# Side-chain swaps in a nanobody against a Desulfuromonas DnaK suppressor-like protein

Target, a partial-length DnaK suppressor-like protein from Desulfuromonas: MNKSQRQRIKRRIEAQLTCFERQARQGQLSRGDLLRSFRLRSALARVDSESFGRCLRCEQPLNFDLLQNHPERMICGECLNRS

Starting nanobody (VHH): QVQLQESGGGLVQAGGSLRLSCAASGSIFRISVMGWYRQAPGKQRELLASIGTAGDTLYADSVKDRFTISRDNAKNTVYLQINSLKPEDTAVYYCNSLYEDPRGTIYDYWGQGTQVTVSS

Co-folded model of the target and the binder:
């Protein structure tokens, strides 16, 4: 994953978190969005690391299109199905 | 099954403090997002604070700087320290536990609540 791709993913995470944090400050964040906000914070903390975008189980690269829509994903579909 | 039991509520004078506790049963506490909510008579339940599995927190503006959420994974307990209490803080305070499993199923558990009453 190149630097431009990482920055696009990073900007998408930051935008979503800004929205969720505003709702949380107003006391109105849904419980589903609350869960997602914590997962996105974890993804943001990892986005600049060398390990970002790799499956935690098999270390194979995750698909970039998947990461654009689901940057919190840490396990590939194959490893998830084996669970 | 998860059961949540709040404690530490009561009657307190304005300006006072209380420490609310929420003891969780079951094995999923350490992987759950924990939260505190309150509901005053005639009002909707509102989020006050939430704490993630890594210890990161979120607060509503209405309580920021007066309330502090924390968790003790060894005791399966989440706390809410509530300081500088005002009569407007009078409500039932509820503990919430959220967990999403690997298949995407969300487990959303609530305690029965603890009454906090702040007198002027």
């Amino acid at each position: 994953m190149n630097k431009s791709q990482r920055q696009r993913i990073k900007r998408r995470i930051e935008a979503q978190l800004t929205c969720f944090e505003r709702q949380a400050r107003q006391g109105q964040l849904s419980r589903g969005d609350l869960l997602r906000s914590f997962r996105l914070r974890s993804a943001l903390a990892r986005v600049d690391s060398e390990s970002f975008g790799r499956c935690l189980r098999c270390e194979q690269p995750l698909n970039f299109d998947l990461l654009q829509n689901h940057p919190e994903r840490m396990i590939c579909g194959e490893c998830l199905n084996r669970s | 099954q998860v059961q949540l039991q709040e404690s530490g509520g009561g009657l307190v004078q304005a300006g006072g403090s209380l420490r609310l506790s929420c003891a969780a049963s079951g094995s999923i506490f350490r992987i759950s997002v924990m939260g505190w909510y309150r509901q005053a008579p005639g009002k909707q339940r509102e989020l006050l604070a939430s704490i993630g599995t890594a210890g990161d927190t979120l607060y509503a503006d209405s309580v920021k700087d007066r309330f502090t959420i924390s968790r003790d994974n060894a005791k399966n307990t989440v706390y809410l320290q509530i300081n500088s209490l005002k009569p407007e803080d009078t409500a039932v305070y509820y503990c919430n536990s959220l967990y999403e499993d690997p298949r995407g199923t969300i487990y959303d558990y609530w305690g029965q609540g603890t009454q906090v009453t702040v007198s002027s």

The site was a mostly helical stretch of the target, where hydrophobic L34, L35 and F38 lay among the arginines R25, R31, R39 and R41. The nanobody met it with all three CDRs and part of its framework. Numbering is sequential along each chain and follows no antibody scheme.

All structures were computed, and the effect of each swap was inferred from the predicted interface, not measured. Each mutant was built on and compared with the incumbent, the best design up to that point.

## S50Q/P102L

With S50Q in CDR2 and P102L in CDR3, the modelled interaction got weaker. Q50 lay against target L34 and F38 as serine had, while L102 made fuller contact with target L80. Framework Y37 and CDR3 N96 gained hydrogen bonds to target R31, but framework L47 and D61 lost their backbone hydrogen bonds to target G27 and R25. The longer glutamine may have displaced the framework, although neither swap was tested alone. The starting design remained the incumbent.

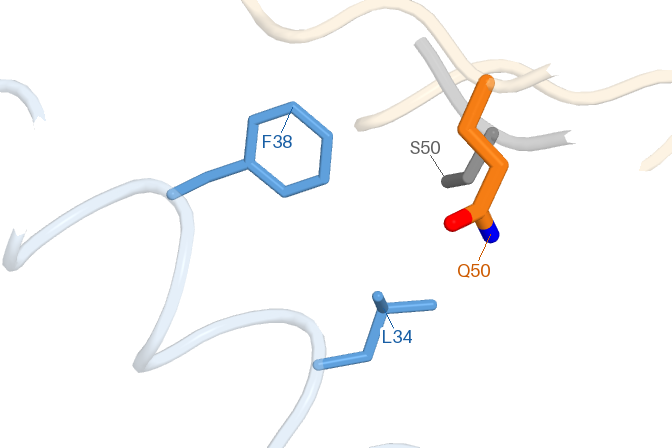
S50Q beside target L34 and F38, with the old side chain in gray, the new one in orange and target residues in blue. Dashes in these pictures mark polar contacts in a single prediction; some don't hold up in repeat predictions, and the text doesn't count them.

## L58I

The CDR2 swap L58I left predicted affinity about the same. Isoleucine rested on target F38 and R41 just as leucine had, suggesting that either branched hydrocarbon could cover this surface. The swap was not kept.

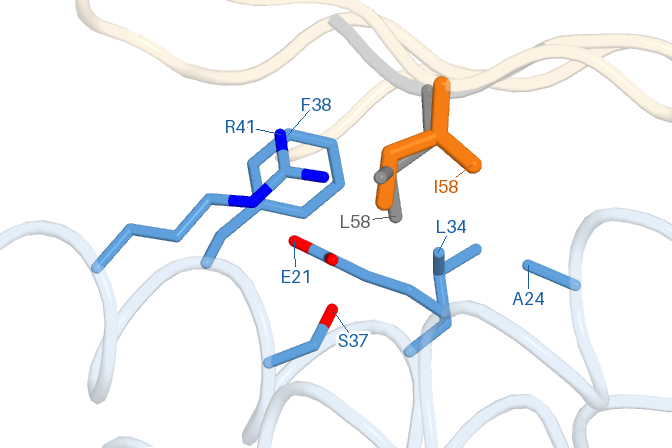
L58I with target E21, A24, L34, S37, F38 and R41.

## S50G

The S50G mutant was expected to be a stronger binder and became the incumbent. Serine had pressed against target L34 and F38, whereas glycine only grazed F38. Other nanobody residues gained contacts: Y37 with target R31, L47 with L34, and L58 with A24. Removing a polar side chain from this hydrophobic patch probably let the surrounding residues settle closer.

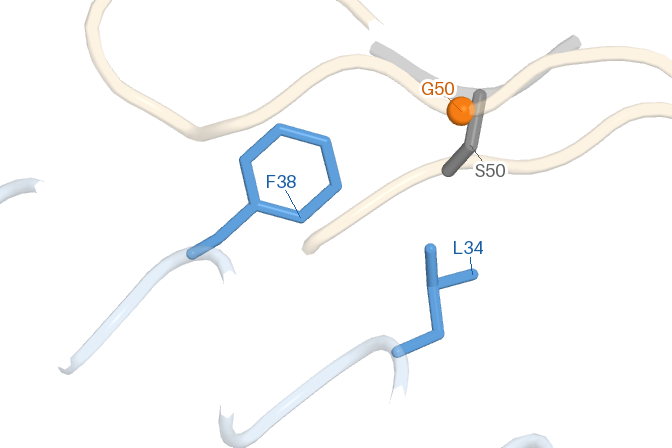
S50G next to target L34 and F38.

## G52L/T57L

Combining G52L and T57L in CDR2 made the nanobody far less likely to bind, by the model, and the pair was discarded. G52 had lightly touched target F38, and T57 had formed a backbone hydrogen bond to target R41. The mutant could not be placed reliably, so its contacts were unknown. Added bulk may have crowded the loop, but this mutant could not separate the two swaps.

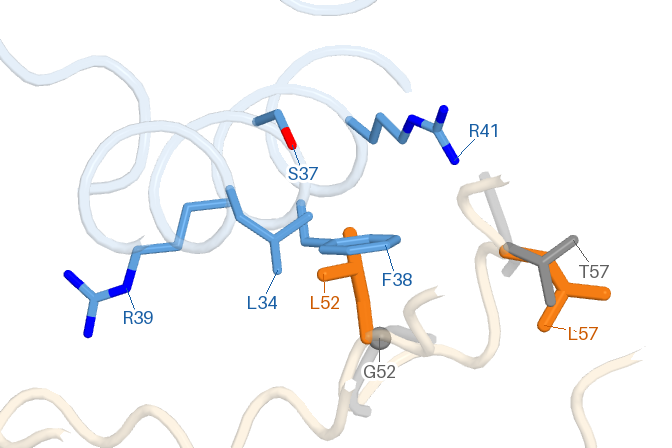
G52L/T57L laid onto the earlier design's pose, near target F38, R39 and R41.

## E100L

Replacing CDR3 E100 with leucine had no clear effect on the modelled interaction. The salt bridge and backbone hydrogen bond to target R39 disappeared, though leucine still lay against that arginine. Nanobody R103 gained a hydrogen bond to the backbone of target S83, and I106 made contact with target L35. Either these gains compensated or the salt bridge had contributed little. E100 was retained.

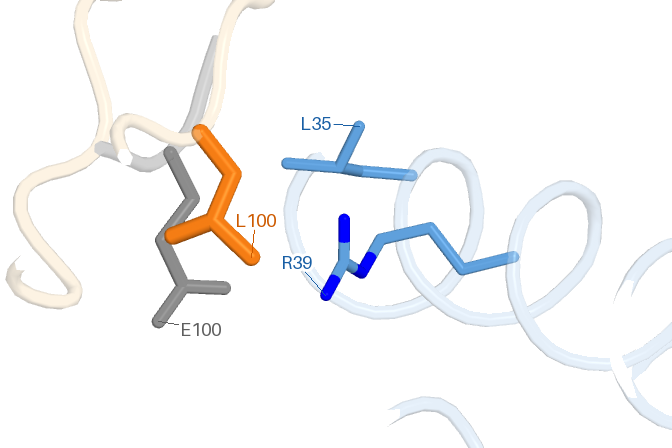
E100L alongside target L35 and R39.

## D56E

D56E, in CDR2, was expected to reduce affinity and was dropped. In the incumbent, D56 both touched target F38 and formed a salt bridge with target R41. Glutamate kept only the F38 contact, while nanobody L47 gained one with target L29. Since the charge was unchanged, the extra methylene probably carried the carboxylate out of position for R41.

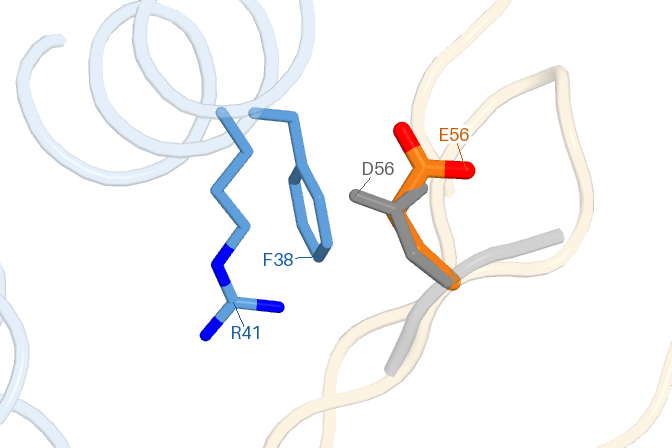
D56E with target F38 and R41.

## L58I/D108E

Together, L58I and the CDR3 swap D108E gave a mutant about as likely to bind as the incumbent, by the model. I58 kept target A24 and F38, lost L34 and R41, and reached E21. E108 preserved the packing and salt bridge with target R31, and nanobody I106 gained contact with target L35. The pairing with R31 apparently tolerated a longer acid. Neither swap was carried forward.

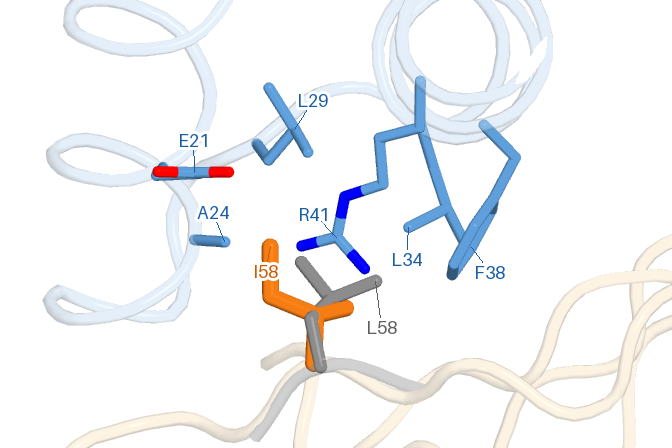
The L58I swap with target E21, A24, L34, F38 and R41.

## G52D

The modelled interaction got stronger with G52D, which joined S50G in the incumbent. Where glycine had only brushed target F38, aspartate packed against it. Nanobody N96 gained contact with target R31, and L47 exchanged target A24 for L29. A short, polar side chain may have filled the space beside the ring without crowding it. Its charge might also have suited this arginine-rich surface, although D52 formed no salt bridge.

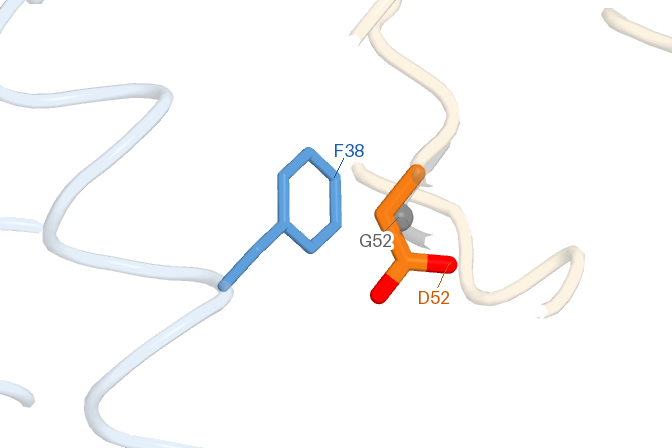
G52D beside target F38.

## L98D/R103S

The CDR3 pair L98D/R103S was expected to reduce affinity sharply and was set aside. L98 had rested on target R31 and L35, while R103 had no consistent partner on the target. No dependable pose emerged for the mutant. Placing a carboxylate against the hydrophobic L35 was a plausible cause, but a contribution from R103S could not be excluded.

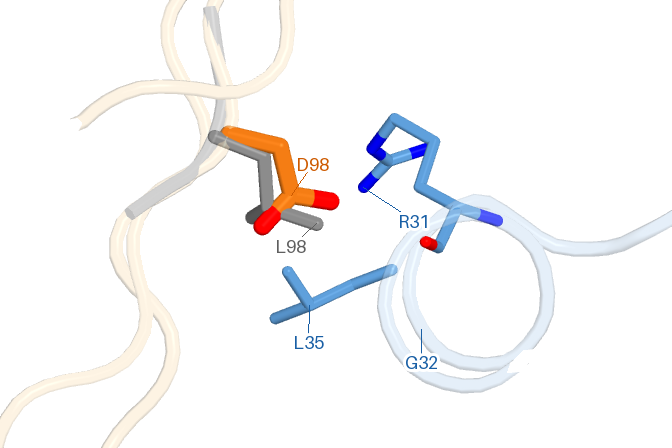
L98D laid onto the earlier design's pose, with target R31, G32 and L35.

## L58I

In the S50G/G52D background, L58I was expected to be neither a stronger nor a weaker binder. Isoleucine kept target A24, F38 and R41 and traded L34 for E21, while nanobody L47 lost target L29. The different branching seemed to redistribute the packing without improving it, and leucine stayed.

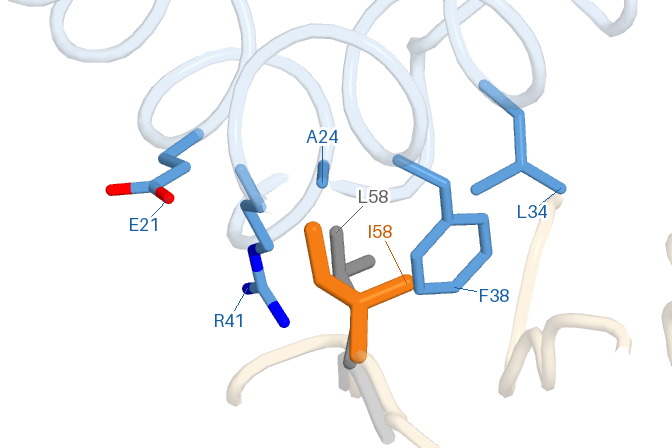
L58I among target E21, A24, L34, F38 and R41.

## I51F

The CDR2 mutant I51F was expected to be a much weaker binder and was not kept. Both side chains made only marginal contact with target F38, and the sole loss was between nanobody N96 and target R31. These contacts did not explain so large an effect. Position 51 usually points into the nanobody core, where a phenyl ring may have disturbed the support for CDR2.

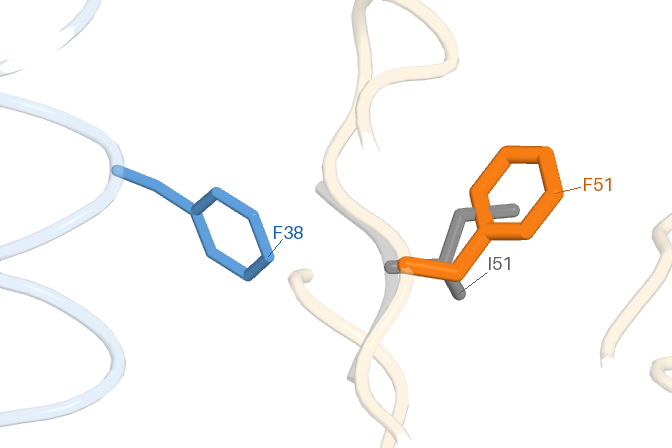
I51F near target F38.

## G50A

G50A made little difference to predicted affinity. The added methyl group packed against target L34 and F38, which glycine had only skimmed. In exchange, nanobody L47 and L58 both lost target L34, and L47 also lost L29. There appeared to be room for a small nonpolar group, but only at the expense of neighbouring contacts. Glycine was retained.

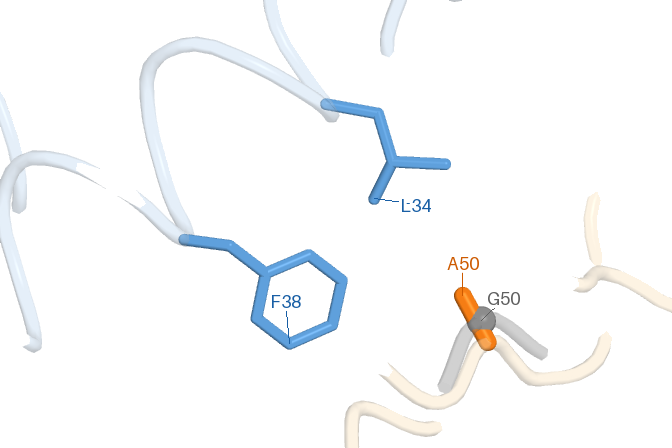
G50A next to target L34 and F38.

## V33Y/N96D

With V33Y in CDR1 and N96D in CDR3, the modelled interaction got much weaker. V33 had sat against target L34, L35 and F38, and N96 against target R31, but the mutant's position on the target was uncertain. Tyrosine may have been too large for the space that valine occupied, though the new charge at position 96 could also have mattered. The incumbent stood.

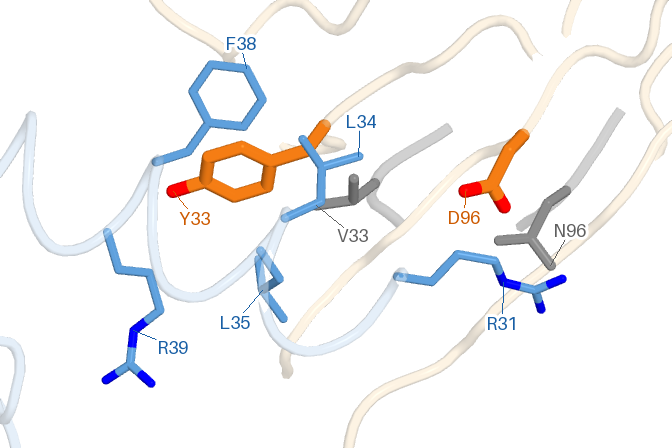
V33Y/N96D with target R31, L34, L35, F38 and R39.

## D52L

By the model, D52L was far less likely to bind, and aspartate was kept. The packing of D52 on target F38 gave way to a complex with no trustworthy pose. Leucine at this position had also been part of G52L/T57L, and here it was enough alone to cause a large predicted loss. As glycine and aspartate were both accommodated, a bulkier hydrophobic group probably fitted poorly, even beside an aromatic ring.

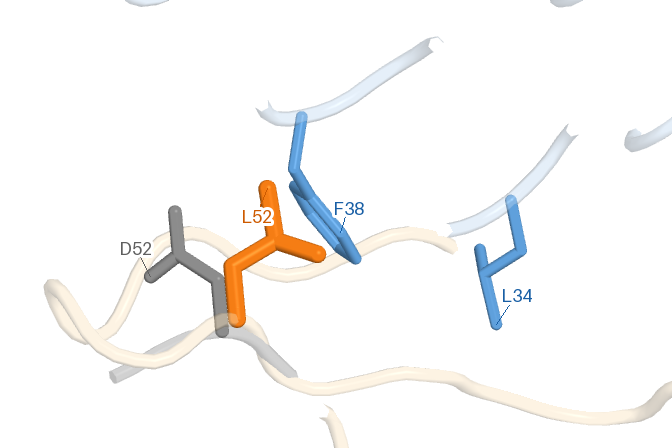
D52L laid onto the earlier design's pose, by target L34 and F38.

## N96S

The modelled interaction was essentially unchanged by N96S. Serine touched target R31 as asparagine had. Nanobody Y37 gained hydrogen bonds to the backbone of target L29 and R31, and L47 shifted from target L34 to A24. Either small, neutral polar residue seemed adequate here, and the swap was not adopted.

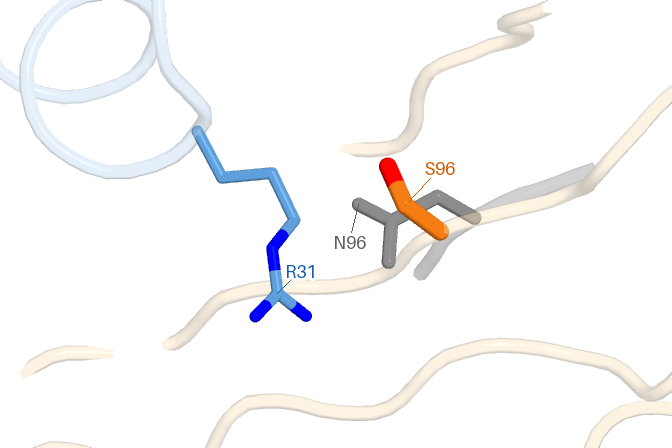
N96S beside target R31.

## L58F

L58F was expected to reduce affinity greatly and was rejected. Leucine had spanned target A24, L34, F38 and R41, whereas the phenylalanine mutant could not be positioned with confidence. Given the tolerance for isoleucine, this space probably suited a medium aliphatic side chain but was too tight for a rigid ring.

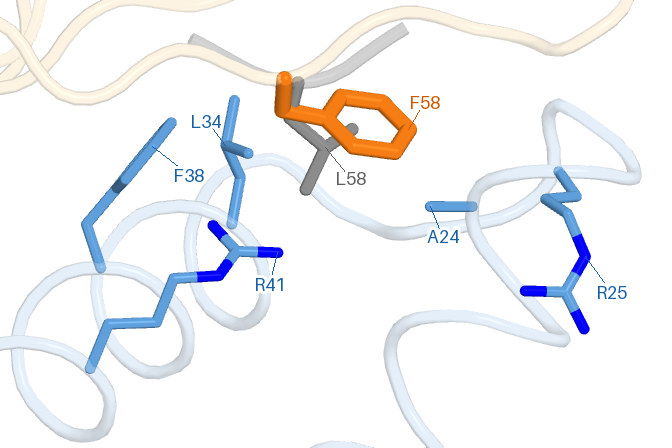
L58F with target A24, R25, L34, F38 and R41.

## D108Q

The D108Q mutant was expected to be a far weaker binder, so D108 stayed. Glutamine still lay against target R31, but a hydrogen bond replaced the salt bridge. Three other contacts vanished: nanobody N96 with target R31, L98 with L35, and the E100 backbone hydrogen bond to R39. New contacts from nanobody D61 to target R25 (a salt bridge) and from I106 to L35 did not compensate. Because the similarly sized glutamate had been tolerated alongside L58I, the missing charge was the likely cause.

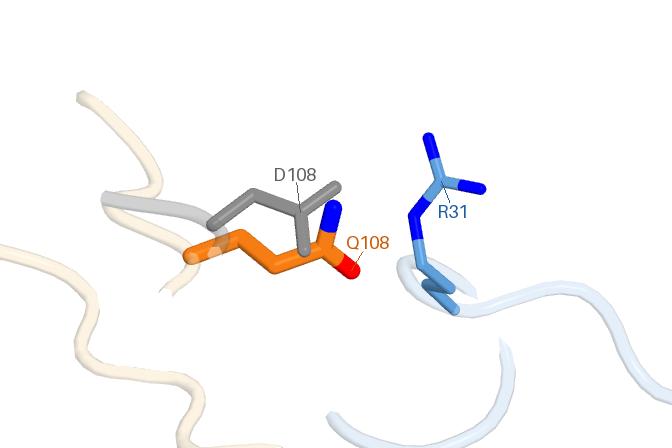
D108Q alongside target R31.

## L98I/I106R

The CDR3 pair L98I/I106R was expected to enhance affinity and became the incumbent. I98 kept the contacts of leucine with target R31 and L35. I106 had lacked a stable partner, and R106 only just reached target G32. Nanobody L47 regained target A24, while E100 lost its packing on target R39 but kept the salt bridge. These small shifts did not clearly explain the gain, and neither swap could be credited alone.

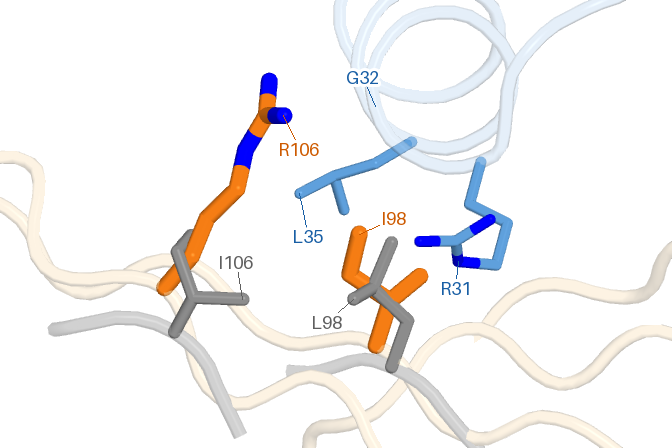
L98I/I106R with target R31, G32 and L35.

## The resulting design

The best design overall carried S50G/G52D/L98I/I106R. It had a confidently predicted interface and was expected to be a much stronger binder than the starting nanobody.

Final sequence: QVQLQESGGGLVQAGGSLRLSCAASGSIFRISVMGWYRQAPGKQRELLAGIDTAGDTLYADSVKDRFTISRDNAKNTVYLQINSLKPEDTAVYYCNSIYEDPRGTRYDYWGQGTQVTVSS

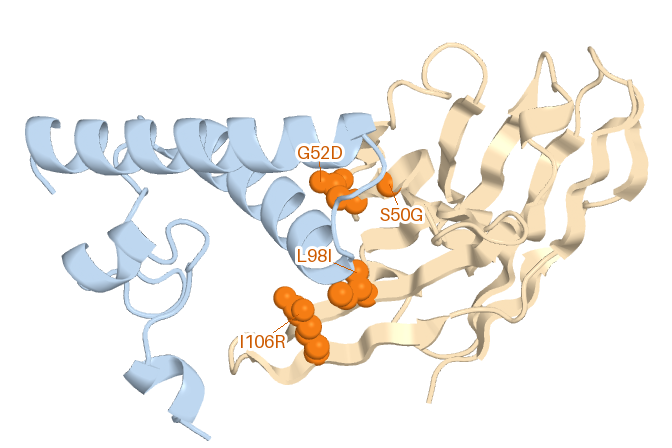
The whole final complex, with the target in pale blue, the nanobody in pale orange and side chains that differ from the start as orange spheres.

## What the predictions favor

The predictions favored compact side chains against the target's hydrophobic L34, L35 and F38. On the nanobody, this meant valine at 33, leucine or isoleucine at 58 and 98, glycine or alanine at 50, and aspartate at 52. Framework L47 and D61 extended the interface through backbone hydrogen bonds to target G27 and R25.

Among the target's arginines, R31 called for an acid at nanobody position 108, with Y37, W110 and a small neutral residue at 96 packed around it. Target R41 was best matched by the short aspartate at 56, supported by a backbone hydrogen bond from T57. The salt bridge from nanobody E100 to target R39 was replaceable. Arginine at 106 was favored in combination with I98, the only setting in which it was tried.

The predictions argued against phenylalanine at nanobody positions 51 and 58, leucine at 52, a longer acid at 56 and loss of the charge at 108. Glutamine at 50, tyrosine at 33 and aspartate at 96 or 98 also warranted caution, although each was seen only together with a second swap.